# Antibody Fv variants against an Actinomycetes response regulatory domain

The target is a response regulatory domain-containing protein from Actinomycetes.

Target sequence: MTNVLVLGRERHLVDASIAIITENGFQAIGVTRDEEAFALLDTGQFAAVLVGSGVEFASRPPVKRHAAPHGTVVLEARRVPMQTVQEHVRDEIVPQLRQL

Starting Fv, with the heavy chain (HC) and light chain (LC) each numbered sequentially: VH: EVQLVESGGGLVQPGGSLRLSCAASGFSFSDGETNWVRQAPGKGLEWVGEINPNGIITTTHYAESVKGRFTISRDDSKNSLYLQMNSLKTEDTAVYYCARELYEFDEDDDEWDFSQPWGQGTTVTVSS VL: DIVMTQTPLSLSVTPGQPASISCKSSQSLLQSDSNTNLNWVLQKPGQSPQRLIYEASNRDSGVPDRFSGSGSGTDFTLKISRVEAEDVGVYYCMQFFYSQTFGQGTKLEIK

All structures and binding outcomes here are computed predictions, not measurements.

## HC F114Q

With HC F114Q, predicted affinity is lower than for the starting Fv, our initial working design. HC Phe114, in CDR-H3, rests against Phe57, Ala58 and Pro61 of a target helix. The variant has no reliable modelled pose, but polar glutamine is plausibly a poor match for that nonpolar patch.

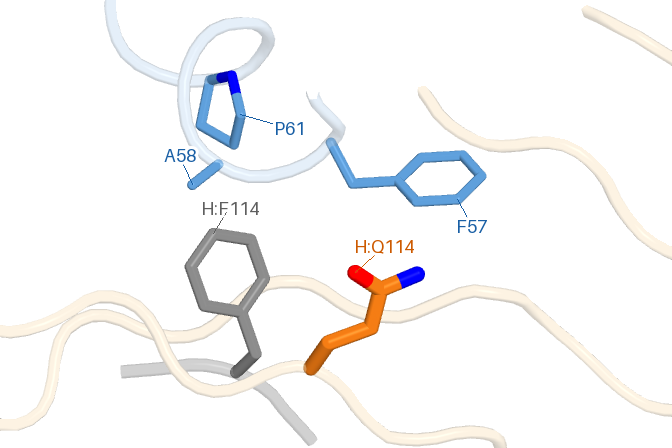
HC F114Q beside target Phe57, Ala58 and Pro61, with the old side chain gray, the new one orange and target residues blue. Throughout, dashed lines are the polar contacts of just the one model drawn; the discussion ignores those that don't recur across predictions.

## HC F114L

HC F114L ranks worse than the working design, and its placement on the target is uncertain. Leucine preserves the greasy character of the position, so hydrophobicity alone seems insufficient. Target Phe57 and Pro61 may need the broad, flat face of a ring.

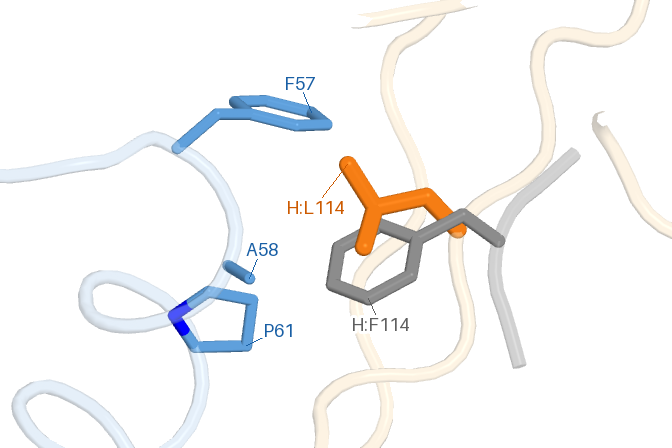
HC F114L overlaid on the working design's pose, with target Phe57, Ala58 and Pro61.

## HC N54L

The replacement HC N54L is predicted to be damaging. HC Asn54, in CDR-H2, touches Val74 on a target strand. Leucine looks like a natural partner for valine, yet no dependable pose emerges. One possibility is that the asparagine amide is useful near the strand's polar backbone.

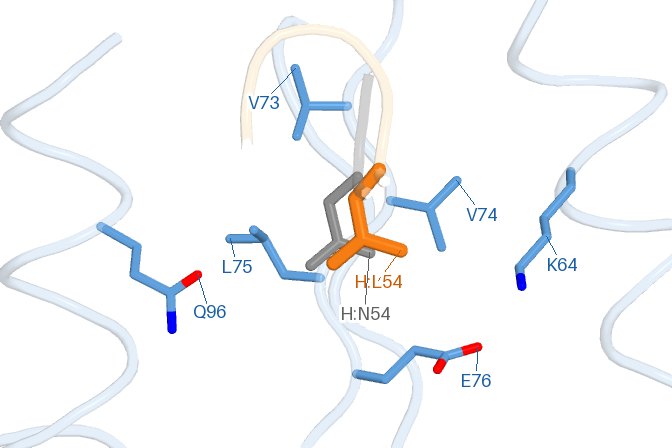
HC N54L with the target strand from Val73 to Glu76, plus target Lys64 and Gln96.

## HC Y103I

HC Y103I gives weaker predicted binding. HC Tyr103, in CDR-H3, lies against target Pro61, while the isoleucine's contacts cannot be assigned with confidence. A side chain that branches right next to the backbone may fit this loop poorly.

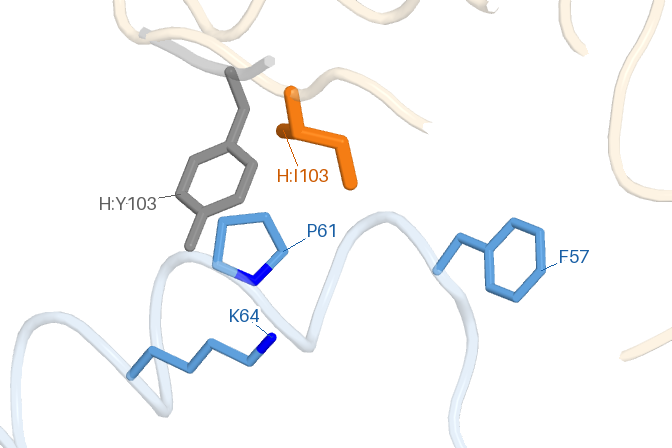
HC Y103I near target Phe57, Pro61 and Lys64.

## HC F114Y

The design with HC F114Y ranks worse, so the starting Fv remains the working design. Tyrosine only adds a hydroxyl to the ring that meets target Phe57, Ala58 and Pro61, yet the pose becomes unreliable. The patch probably lacks either room or a hydrogen-bond partner for that group.

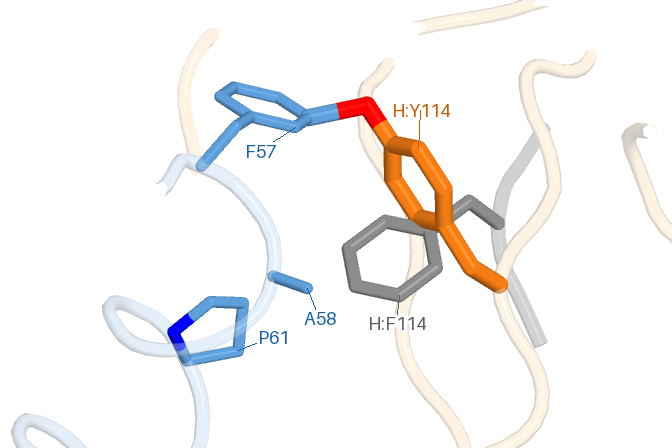
HC F114Y with target Phe57, Ala58 and Pro61.

## HC I56L and HC Y103A

Combining HC I56L with HC Y103A makes predicted affinity much higher, and this becomes the working design. HC Ile56 has no consistent target contact, whereas leucine nestles against target Val73, Gln99 and Leu100 and hydrogen-bonds through its backbone to target Gln96. HC Ala103 still touches target Pro61 despite its small size.

The neighboring CDR-H2 contacts shift too. HC Asn54 leaves target Val74 for target Glu76, bonding to its backbone, while HC Asn52 loses its hydrogen bond to that glutamate. HC Gly55 gains a backbone-to-backbone bond with target Val74. Leucine may help seat the loop along the strand, but neither replacement is tested alone, so the credit belongs to the pair.

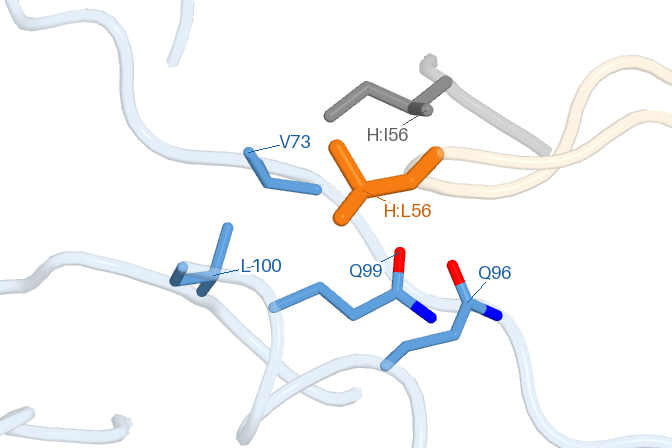
HC I56L among target Val73, Gln96, Gln99 and Leu100, with the earlier binder overlaid on the new pose.

## HC F105Y

HC F105Y is predicted to be tolerated, ranking about level with the working design. Either ring at this CDR-H3 position lies against target Arg65, and the hydroxyl adds no evident interaction. Phenylalanine stays.

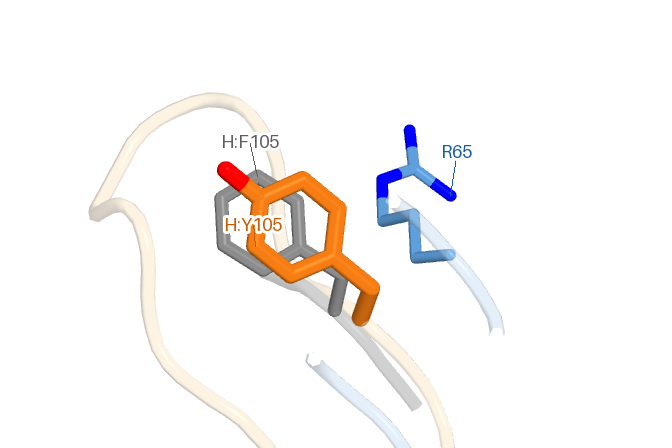
HC F105Y beside target Arg65.

## HC F105Y and LC F96W

Pairing HC F105Y with LC F96W leaves predicted affinity essentially unchanged. The tyrosine again meets target Arg65. In CDR-L3, LC Phe96 only grazes target Arg79, whereas tryptophan reaches target Phe57.

In CDR-L1, LC Gln31 now rests against target Ser53, LC Ser34 hydrogen-bonds to target Glu56, and LC Asn35 bonds to the backbone of target Gly54. These extra contacts bring no predicted advantage, and neither replacement is kept.

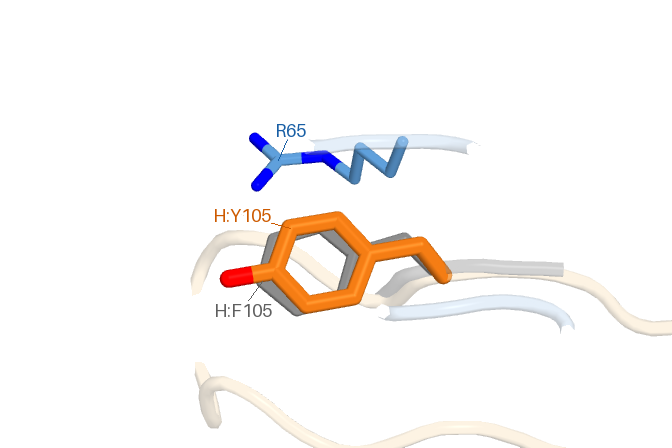
HC F105Y in the paired design, with target Arg65.

## HC G55I

With HC G55I, predicted binding is much weaker. HC Gly55 makes the backbone hydrogen bond to target Val74, and the variant cannot be placed reliably. Glycine allows close approach and unusual backbone angles, either of which a bulky, branched isoleucine could prevent.

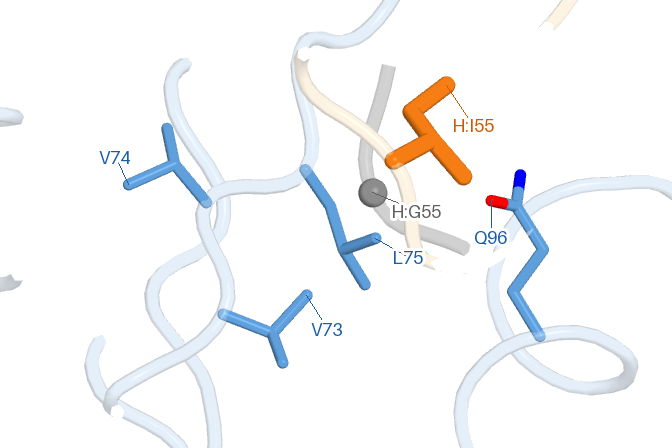
HC G55I with target Val73, Val74, Leu75 and Gln96.

## LC Y54R and LC E55R

LC Y54R and LC E55R together rank far worse, with no trustworthy pose. In the working design, framework residue LC Tyr54 leans on target Phe57. LC Glu55, in CDR-L2, contacts target Glu56 and Phe57 and hydrogen-bonds to the latter's backbone.

A carboxylate suits the exposed backbone NH groups at the start of a helix, and arginine's side chain cannot accept such bonds. Losing the tyrosine ring may matter as well.

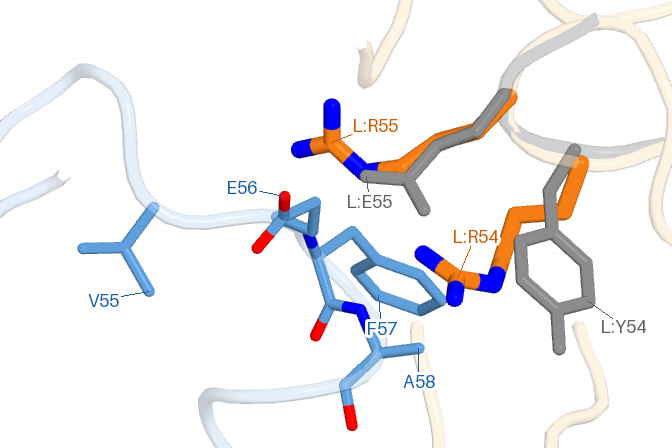
LC Y54R and LC E55R overlaid on the working design's pose, near target Val55, Glu56, Phe57 and Ala58.

## HC A103S and LC F97D

The combination of HC A103S and LC F97D is predicted to be severely damaging. HC Ala103 touches target Pro61, and LC Phe97, in CDR-L3, lies along target Arg79 while bonding to it through the backbone. Aspartate could in principle pair with arginine, but the variant's pose is too uncertain to show this. Both replacements make a nonpolar contact residue polar, and either could be responsible.

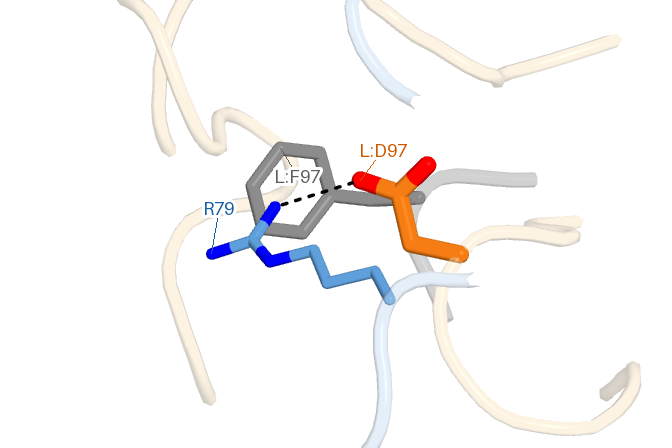
LC F97D beside target Arg79.

## LC D33E

Predicted affinity is higher with LC D33E, which joins the working design. LC Asp33, in CDR-L1, has no stable target contact at this stage, and the longer glutamate only brushes target Glu10, a like charge.

Nearby, LC Gln31 gains contact with target Ser53, while LC Ser34 and LC Asn35 gain hydrogen bonds to target Glu56 and Gly54, respectively. The loop may sit better, but the same contacts appear without benefit in the design containing LC F96W, so they do not fully explain the gain.

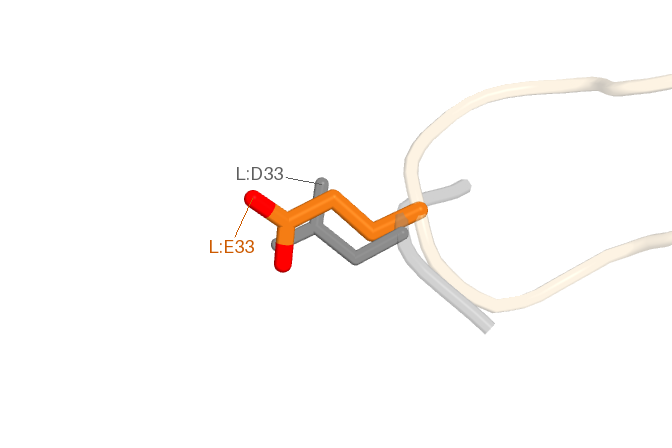
LC D33E, with no target residue near enough to be drawn.

## HC L56Q and LC F97Y

The design carrying HC L56Q and LC F97Y ranks worse. Glutamine gives up leucine's contacts with target Val73, Gln96 and Gln99 and only skims target Leu100. HC Asn54 also loses a backbone hydrogen bond to target Gln96. Because LC Tyr97 preserves the interactions with target Arg79, the lost leucine is the likelier cause, although it is not isolated here.

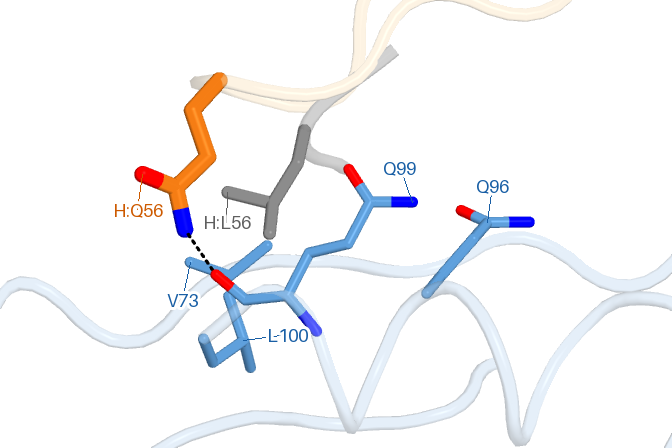
HC L56Q with target Val73, Gln96, Gln99 and Leu100.

## LC Q31Y and LC E55K

LC Q31Y plus LC E55K gives much lower predicted affinity and no dependable pose. LC Gln31 fits against target Ser53, Gly54 and Arg79, hydrogen-bonding to the serine and arginine, a role that a rigid tyrosine may struggle to fill. Lysine, meanwhile, removes the LC Glu55 carboxylate from beside the backbone of target Phe57. The two effects cannot be separated.

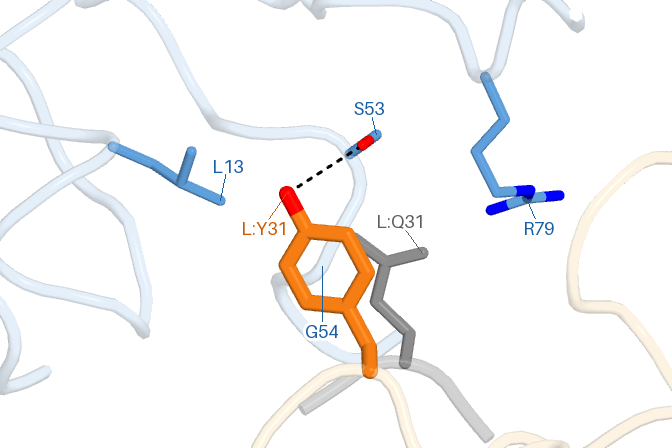
LC Q31Y near target Leu13, Ser53, Gly54 and Arg79.

## HC F105W and LC E55Y

With HC F105W and LC E55Y, the design ranks far worse. Tryptophan maintains the contact with target Arg65. LC Tyr55 still touches target Phe57, but loses the bond to its backbone and the contact with target Glu56.

Elsewhere, HC Glu101 leaves target Phe57, LC Gln31 leaves target Gly54, and HC Asn54 loses its bond to target Gln96, though LC Asn35 gains one to target Val55. The missing glutamate is a reasonable suspect, but the larger tryptophan could contribute.

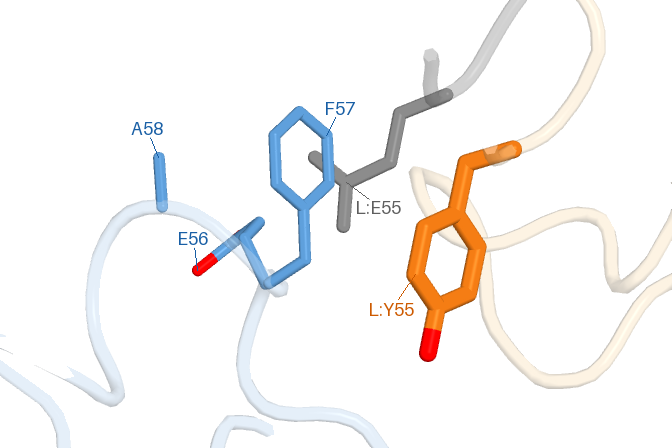
LC E55Y with target Glu56, Phe57 and Ala58.

## HC F105D

On its own, HC F105D makes predicted binding much weaker. Aspartate does form a salt bridge with target Arg65 in place of the ring contact. However, CDR-H2 loosens: HC Asn54 and HC Gly55 lose their backbone bonds to target Gln96 and Val74, and HC Leu56 leaves target Val73. The charge pair apparently cannot substitute for a ring that may help position the whole heavy chain.

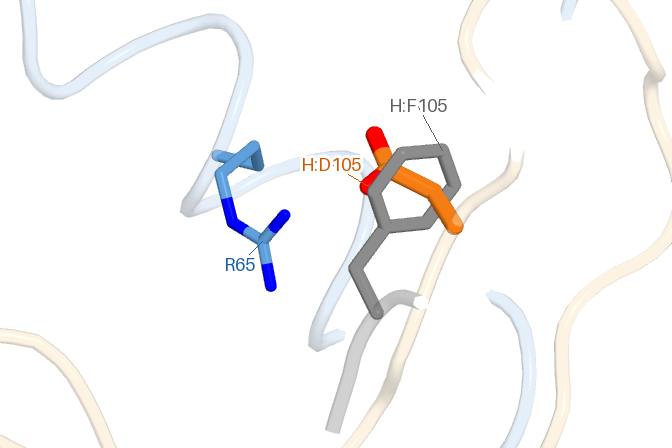
HC F105D beside target Arg65.

## HC N52K

HC N52K is predicted to be advantageous and enters the working design. At this CDR-H2 position, asparagine and lysine both make only glancing contact with target Glu76, so direct contacts do not explain the result. Longer-range attraction between lysine and that glutamate is plausible, though no salt bridge is modelled.

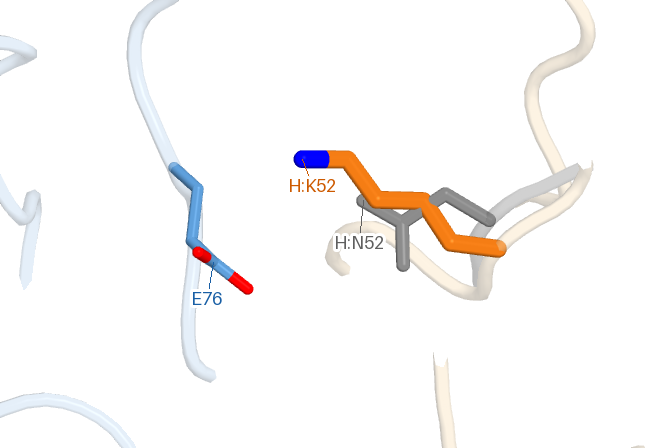
HC N52K beside target Glu76.

## The design with HC N52K, HC I56L, HC Y103A and LC D33E

The best design overall carries these four replacements. It ranks far better than the starting Fv, and its interface is predicted with confidence.

Final sequences: VH: EVQLVESGGGLVQPGGSLRLSCAASGFSFSDGETNWVRQAPGKGLEWVGEIKPNGLITTTHYAESVKGRFTISRDDSKNSLYLQMNSLKTEDTAVYYCARELAEFDEDDDEWDFSQPWGQGTTVTVSS VL: DIVMTQTPLSLSVTPGQPASISCKSSQSLLQSESNTNLNWVLQKPGQSPQRLIYEASNRDSGVPDRFSGSGSGTDFTLKISRVEAEDVGVYYCMQFFYSQTFGQGTKLEIK

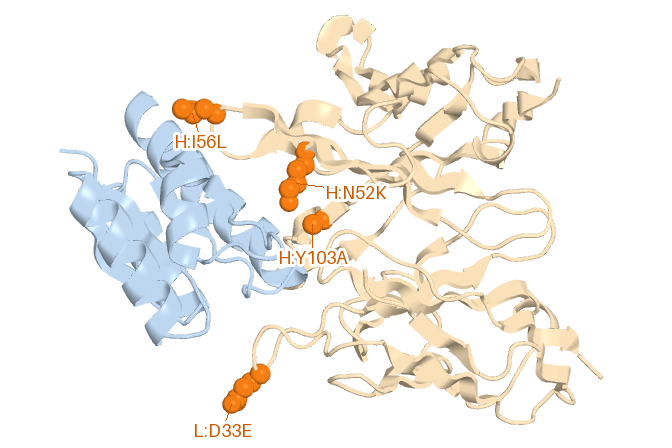
The final complex, with the target pale blue, the binder pale orange and side chains that differ from the start as orange spheres.

## What the predictions favor against this target

Along the target helix from Phe57 to Arg65, the predictions favor aromatic contacts, supplied by HC Phe105, HC Trp112, HC Phe114 and LC Tyr54. HC 114 prefers phenylalanine over glutamine, leucine and even tyrosine. HC 105 accepts tyrosine, but aspartate is best avoided despite the neighboring target arginine. Alanine suffices at HC 103, at least alongside HC Leu56.

At the target strand from Val73 to Glu76, the favored CDR-H2 has asparagine at HC 54 and glycine at HC 55 for hydrogen bonds to the target backbone, leucine at HC 56 for nonpolar contact, and lysine at HC 52. The aliphatic replacements tried at HC 54 and HC 55 lower predicted affinity.

On the light chain, the favored arrangement keeps LC Glu55 at the start of the target helix, polar LC Gln31 by target Ser53, and the rings of LC Phe97 and LC Tyr98 against target Arg79. Glutamate ranks above aspartate at LC 33. Every design replacing LC Glu55 ranks far worse, as do those with tyrosine at LC 31 or aspartate at LC 97. Each includes a second replacement, so the individual blame is uncertain, but the predictions favor leaving those positions intact.